Scientist: The target is a bacterial VapC family toxin from a type II toxin-antitoxin system: MAAVRVTAALLDTQPLLWALADDPRLPAAIAERIRAEPEGYGVSDVCLWEIAIKRSIGKLRVPDDLPRAIAEIGFSQVAITRHQVWAVGNMPLHHRDPFDRLLVAQAMDLDLPVVSSDRALADYDIAVVWEQLDQCGPSPHRHA

The starting binder has 72 residues: RRPSASSYFGEIEIEIDDDDDDAEEYLLIARAFLRQIEENSGDGDDGFVRFLAAIMAREALEAYLEAREERQ

Structure prediction before any mutation:
């Protein structure tokens, strides 16, 4: 249900954090689109879990109320399903980061592009958006 | 004037302590997922959280082993 509102893309964790911090490492065109219509961008439970885990091991510091802030900004919240988790084990080993792999599995299941600086994610059958202004990158046309 | 909650953007302080994708980080991540499995194994625990954490712990351990092999 939450994914029904996503019209543009899922956010990878790093772009999400850069958007929230107004960090110039996020391309300005993408930052502008996110700020103009945050509900078109999905924030997955995968990203929230990555943030929580990395906080717990001392690799990331964020405010305690970050999940509330994400909701109040108006991002679409995207839940993880058992089907998506199960699919991770069947994915080819193009990328080893477990959070990225689960996010990609989710993007494939939902037929959504991903905003990410990591072009290696395009080795899966998903579109990766980074410097694009008004289009998803090349999307796999037959994903069923 | 801005129709969105634009006052939140740029006011959220975020600090990333390490930018390296090394084997030690993957091991710490795997251990964190294992702790979540333990914390969710009592009465009334969320079976989905345990399932997800188990899969992610396995994924992180595989990432750790792969990263470690590259150092040898």
């Amino acid at each position: 249900m939450a994914a029904v509102r996503v019209t543009a893309a899922l956010l990878d964790t790093q772009p999400l954090l850069w958007a929230l911090a107004d960090d110039p490492r996020l391309p300005a065109a993408i930052a502008e689109r996110i700020r103009a219509e945050p509900e078109g961008y999905g924030v997955s439970d995968v990203c929230l879990w990555e943030i929580a885990i990395k906080r717990s091991i001392g690799k990331l510091r964020v405010p305690d109320d970050l999940p509330r802030a994400i909701a109040e900004i108006g991002f679409s919240q995207v839940a993880i399903t058992r089907h998506q988790v199960w699919a991770v084990g069947n994915m080819p080993l193009h990328h080893r980061d477990p959070f990225d792999r689960l996010l990609v599995a989710q993007a494939m299941d939902l037929d959504l592009p991903v905003v990410s600086s990591d072009r290696a994610l395009a080795d899966y059958d998903i579109a990766v958006v980074w410097e694009q202004l008004d289009q998803c990158g090349p999307s796999p046309h037959r994903h069923a | 004037r801005r129709p969105s909650a634009s006052s939140y953007f740029g006011e959220i302080e975020i600090e990333i302590d390490d930018d390296d994708d090394d084997a030690e980080e993957y091991l710490l991540i795997a251990r964190a997922f294992l702790r979540q499995i333990e914390e969710n194994s009592g009465d009334g625990d969320d079976g989905f959280v345990r399932f997800l954490a188990a899969i992610m712990a396995r994924e992180a351990l595989e990432a750790y082993l792969e990263a470690r092999e590259e150092r040898q």

Where do they meet?

Colleague: Two binder helices cover the target's W49, I53, V85, P98 and F99, with R96 at the edge, while a binder loop runs past target K59 to L66. All structures and binding effects here are computed, not measured.

Scientist: If the binder carried G10→W, E25→K and A60→V, would it bind more strongly?

Colleague: No, predicted binding is far weaker, so the start remains the parent, the best design so far. G10 had a backbone hydrogen bond with target L20, and E25 a salt bridge with target K54. Lysine there could repel, but without a reliable pose the cause is uncertain.

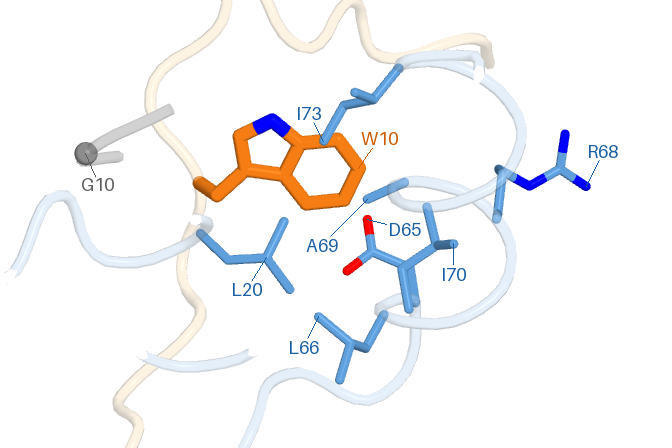
G10→W overlaid on the parent's pose near target L20 and L66, with the old side chain gray, the new orange and target residues blue. Here and below, any dashes link polar atoms that lie close in one sampled model; only those that persist from model to model count as bonds in the text.

Scientist: After E59→Q and E70→R, does it attach better?

Colleague: About as before, in the prediction, so the parent stays. Salt bridges to target R101 and R96 disappear, suggesting neither is essential.

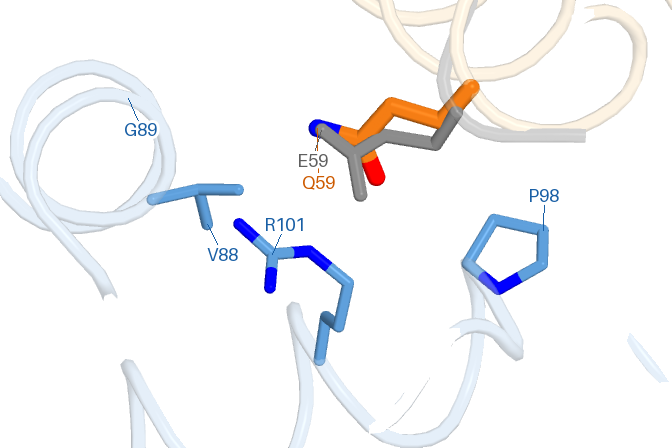
E59→Q near target V88, P98 and R101.

Scientist: How would you categorise F9→P, D20→I and I55→V?

Colleague: Affinity-enhancing, as computed, and this design becomes the parent. I20 gains packing against target K59, whose long side chain offers nonpolar surface, and V55 still touches target V85. P9 gives up phenylalanine's contacts, yet the combination gains.

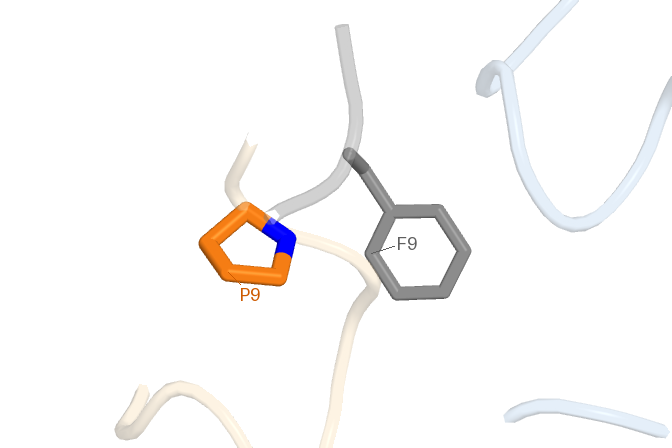
F9→P, with the old binder overlaid on the new pose and no target residue close enough to draw.

Scientist: Would I12→F with D22→Y strengthen binding?

Colleague: No, it is expected to weaken, so both are dropped. F12 touches more of the target, adding L20, A21 and A69, but uncharged Y22 loses the salt bridge to target R96. Either could be responsible.

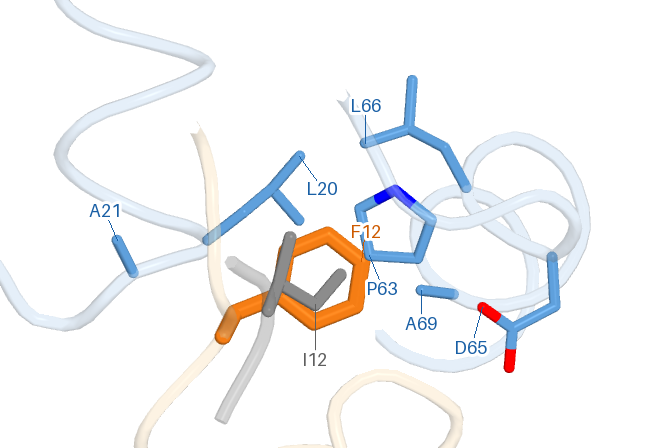
I12→F near target L20, A21, P63 and L66.

Scientist: Does the binder hold better after A5→T and A67→V?

Colleague: The modelled hold is similar, and the parent stands. Position 5 still has no lasting contact. V67 packs against target R96 while binder D22 loses its bridge there, perhaps an even trade.

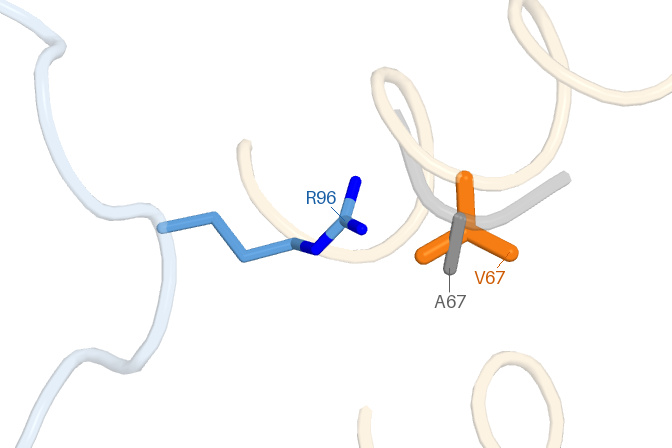
A67→V beside target R96.

Scientist: Which category fits S7→Q with A63→Q?

Colleague: Predicted affinity-reducing, so neither is kept. Q7 stays off the target. Q63 adds a hydrogen bond to target R96's backbone, but binder D22 loses its bridge and Y26 its packing on target R96 and P98. The longer side chain may crowd them.

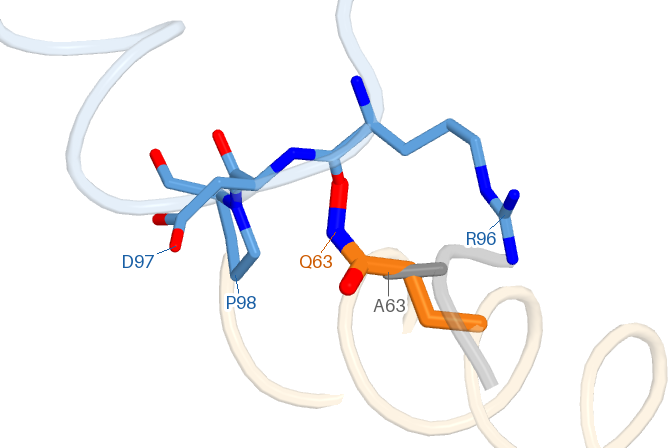
A63→Q beside target R96, D97 and P98.

Scientist: With A32→R and E59→M, would binding get stronger?

Colleague: No, computed binding stays about level, leaving the parent in place. R32 adds hydrogen bonds to target S56, and M59 swaps the salt bridge to target R101 for packing. Position 59 again seems not to need its charge.

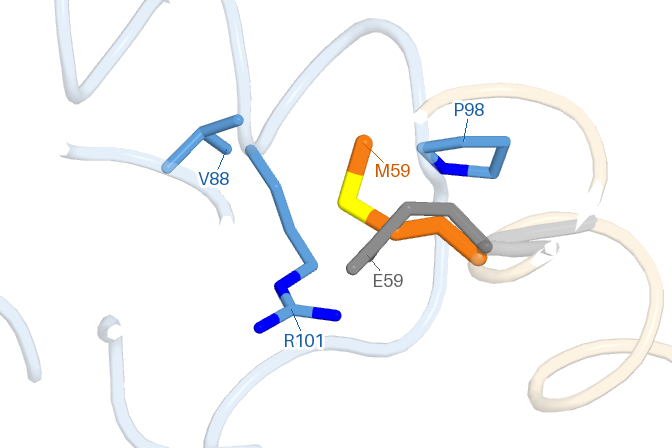
E59→M near target V88, P98 and R101.

Scientist: Is attachment better after Y26→F and F48→D?

Colleague: No, it is predicted to be poorer, and the parent stays. F26 lacks the hydroxyl and loses a hydrogen bond to target D97. D48 trades aromatic packing across target I80, T81, R82 and V85 for a salt bridge to R82, probably a poor exchange.

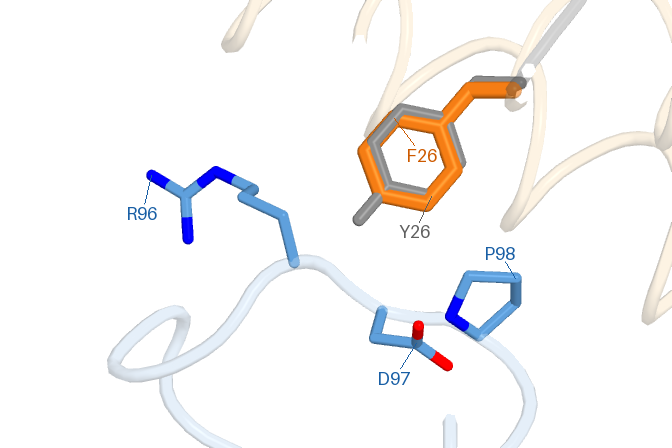
Y26→F beside target R96, D97 and P98.

Scientist: How do E13→G and L52→A classify?

Colleague: As affinity-enhancing in the model, giving a new parent. Position 13 only grazes the target either way. A52 keeps leucine's contacts with target W49 and V85, while binder Q36 and M56 gain contacts with W49. Less bulk may let the helices settle, though glycine's flexibility could also contribute.

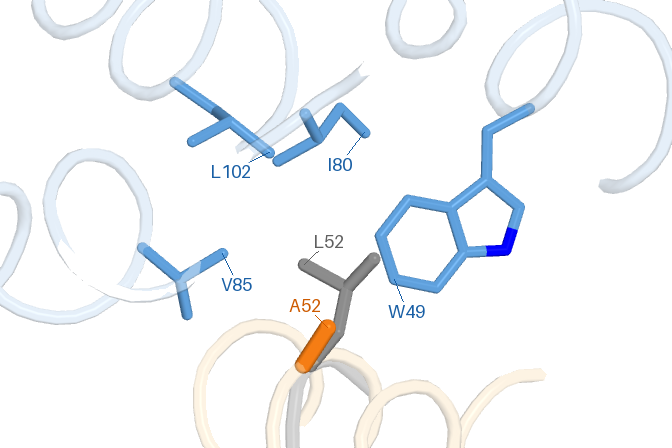
L52→A near target W49, I80 and V85.

Scientist: Would carrying E15→R, A32→S and F48→W tighten binding?

Colleague: No, predicted binding falls sharply, so all are discarded. Contacts at 15 and 32 hardly change, but W48 loses target T81 and V85, and binder F51 loses target R82. Tryptophan may fit phenylalanine's spot badly.

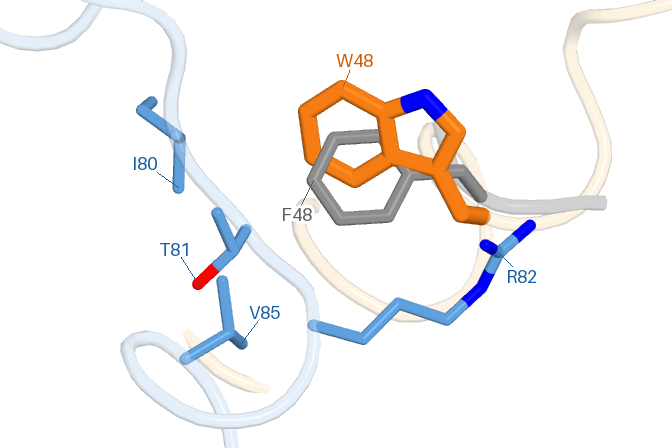
F48→W near target I80, T81, R82 and V85.

Scientist: After Y8→V and E25→Y, does it attach better?

Colleague: Much as before, by prediction, so the parent holds. V8 loses target P63. Y25 replaces a salt bridge to target K59 with packing along K54 and K59, which may compensate.

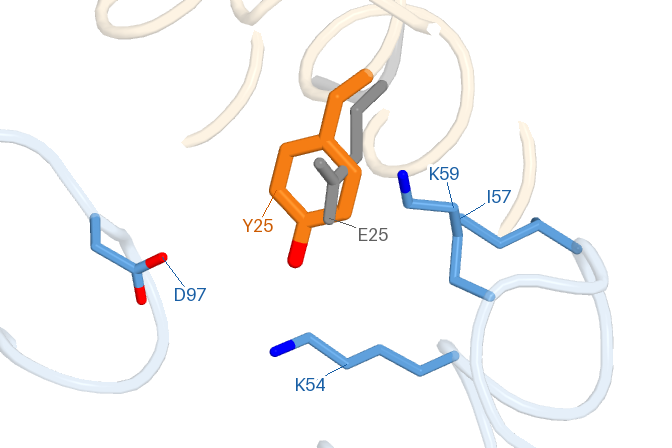
E25→Y near target K54, I57 and K59.

Scientist: How would you class D17→N with D22→E?

Colleague: Predicted affinity-enhancing, and this becomes the parent. D17 had no lasting contact here, whereas N17 hydrogen-bonds to target G58's backbone and to K59. Its amide can donate hydrogen bonds, which may help anchor the loop. E22 keeps the bridge to target R96 with a longer reach.

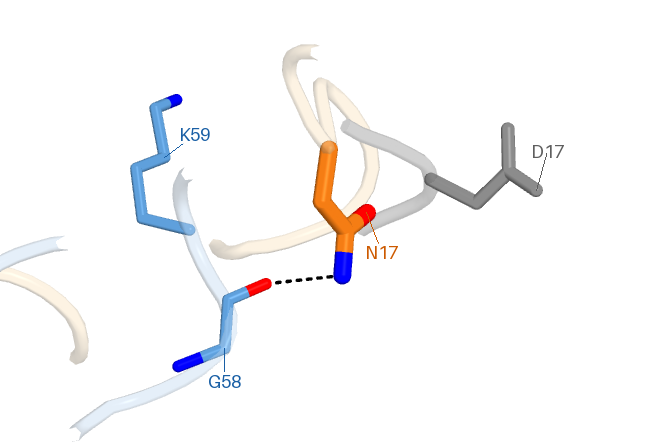
D17→N beside target G58 and K59.

Scientist: If it carried I12→R and Q36→I, would binding strengthen?

Colleague: No, little change is expected, and neither is adopted. R12 leaves target L20, P63 and L66, while I36 trades a hydrogen bond to target W49 for added packing on I53.

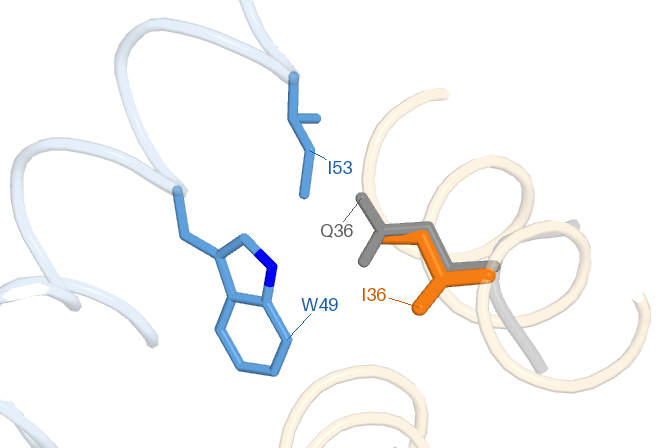
Q36→I beside target W49 and I53.

Scientist: Do P9→K and A53→L leave it better attached?

Colleague: No, modelled attachment weakens, so the parent stays. K9 merely brushes the target. L53 touches target W49 as alanine did, but binder Q36 loses its packing there, hinting at crowding.

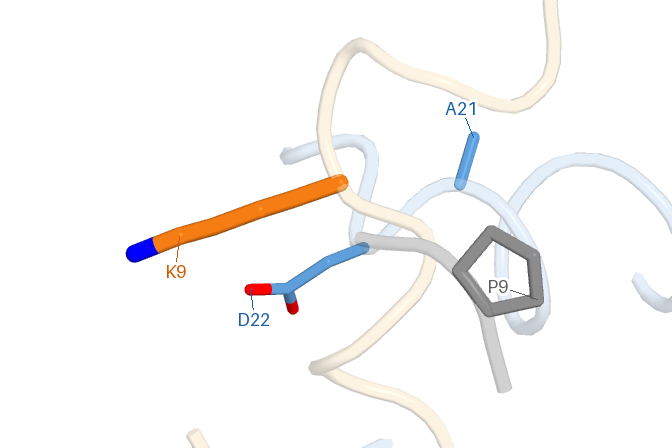
P9→K near target A21 and D22, with the old binder overlaid on the new pose.

Scientist: What category do I12→L and A63→F fall into?

Colleague: Affinity-reducing, as computed, and both are dropped. L12 loses its contacts, as R12 did with little net effect. F63 reaches beyond target R96 to L93, P98 and R101, but binder Y26 loses target D97 and P98. As with glutamine, bulk at 63 may displace Y26.

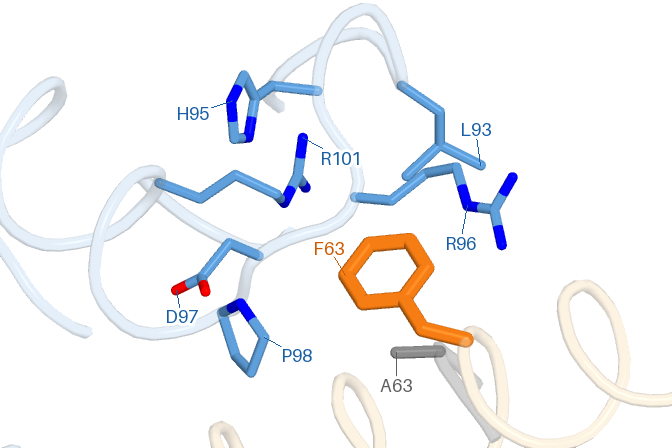
A63→F near target L93, R96, P98 and R101.

Scientist: Would R1→L with M56→R make binding stronger?

Colleague: No, it is predicted to be far weaker, so the parent stands. L1 scarcely meets the target. R56 loses target F99 and puts a charge among nonpolar W49, P98 and L102, which is probably costly.

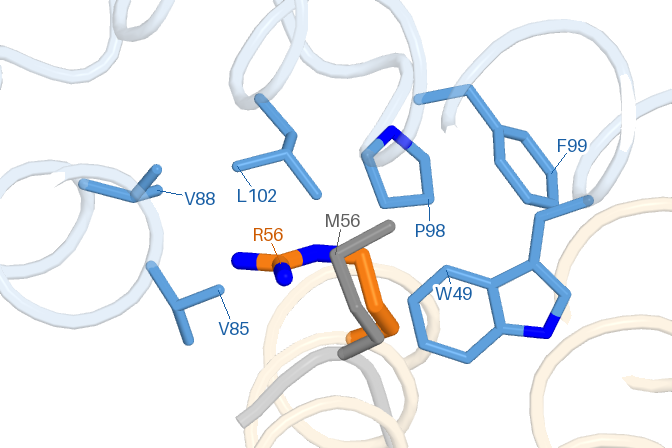
M56→R among target W49, P98, F99 and L102.

Scientist: And after M56→I and E59→W, is attachment better?

Colleague: No, the prediction is much poorer, and neither carries forward. I56 is nonpolar but shorter and branched, and also misses target F99. Bulky W59 adds target L93 but loses the R101 salt bridge. Their effects cannot be separated.

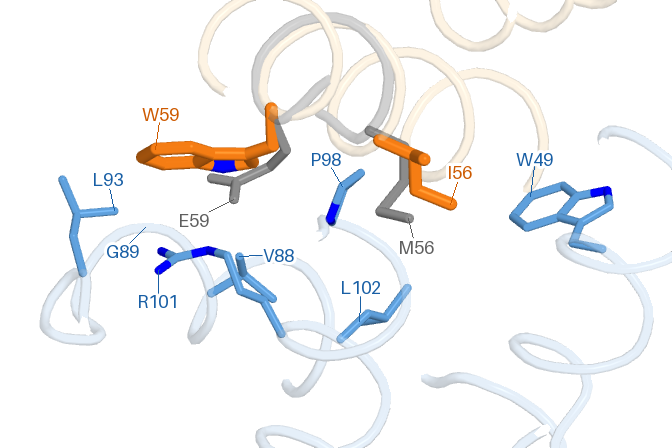
E59→W and M56→I near target W49, L93, P98 and R101.

Scientist: How do you categorise I12→V with I14→A?

Colleague: Affinity-neutral in the model, so the parent stays. V12 exchanges target L20, P63 and L66 for A21, and A14 keeps target L17 but loses V62. This loop packing seems forgiving.

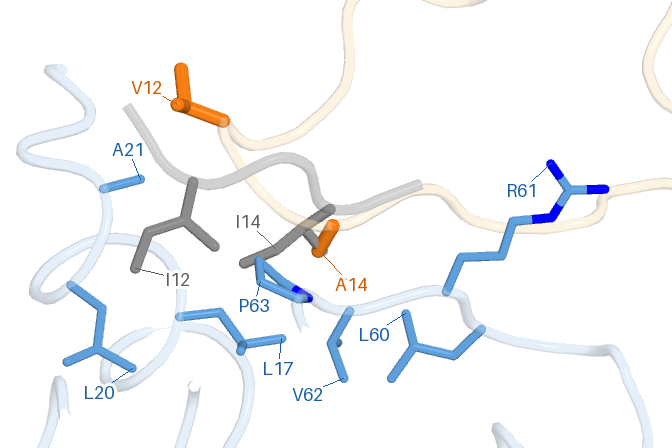
I14→A and I12→V near target L17, A21, V62 and P63.

Scientist: If the binder carried I29→F and A52→I, would it bind more strongly?

Colleague: No, predicted binding weakens, and both are dropped. F29 adds target K54 and I52 adds target I80, but binder E25 loses its K54 bridge and F48 loses target V85. The larger residues may disturb their neighbours.

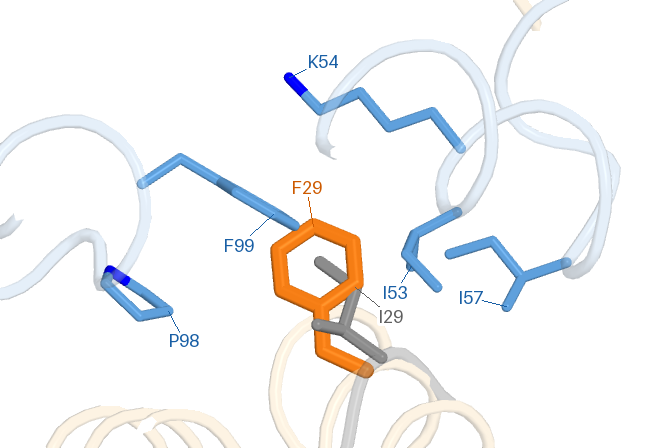
I29→F near target I53, K54, I57 and F99.

Scientist: Which design is best overall?

Colleague: The one carrying F9→P, E13→G, D17→N, D20→I, D22→E, L52→A and I55→V. It is predicted to bind far better than the start, with a confidently modelled interface. Its sequence is: RRPSASSYPGEIGIEINDDIDEAEEYLLIARAFLRQIEENSGDGDDGFVRFAAAVMAREALEAYLEAREERQ

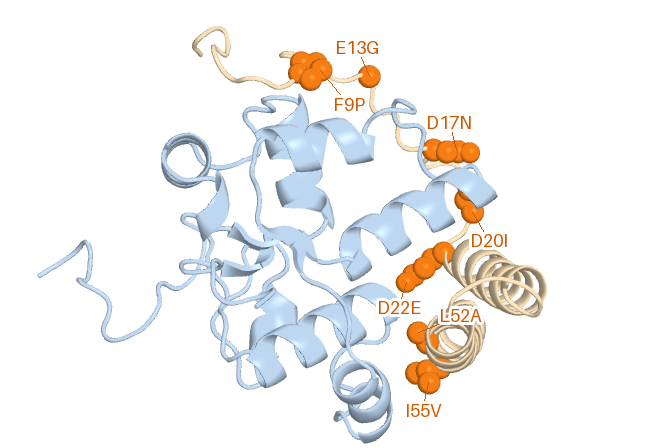
The final complex, with the target pale blue, the binder pale orange and changed side chains as orange spheres.

Scientist: So what does this target want from a binder?

Colleague: Mutations came in groups, so single-position lessons are inferences. The predictions favor a closely fitted nonpolar core: binder I29 and F33 on target I53 and F99, F48 and F51 around target V85, and flexible M56 reaching target W49, F99 and L102. They favor small residues at binder 52, 53 and 63, with Y26 resting on target P98.

At the rim, they favor binder N17 and I20 against target K59, and acidic residues at binder 22 and 25 facing target R96, K54 and K59, though individual salt bridges often seem replaceable. They argue against charged or branched replacements for M56, aspartate or tryptophan at 48, and bulk that gains contacts at its neighbours' expense.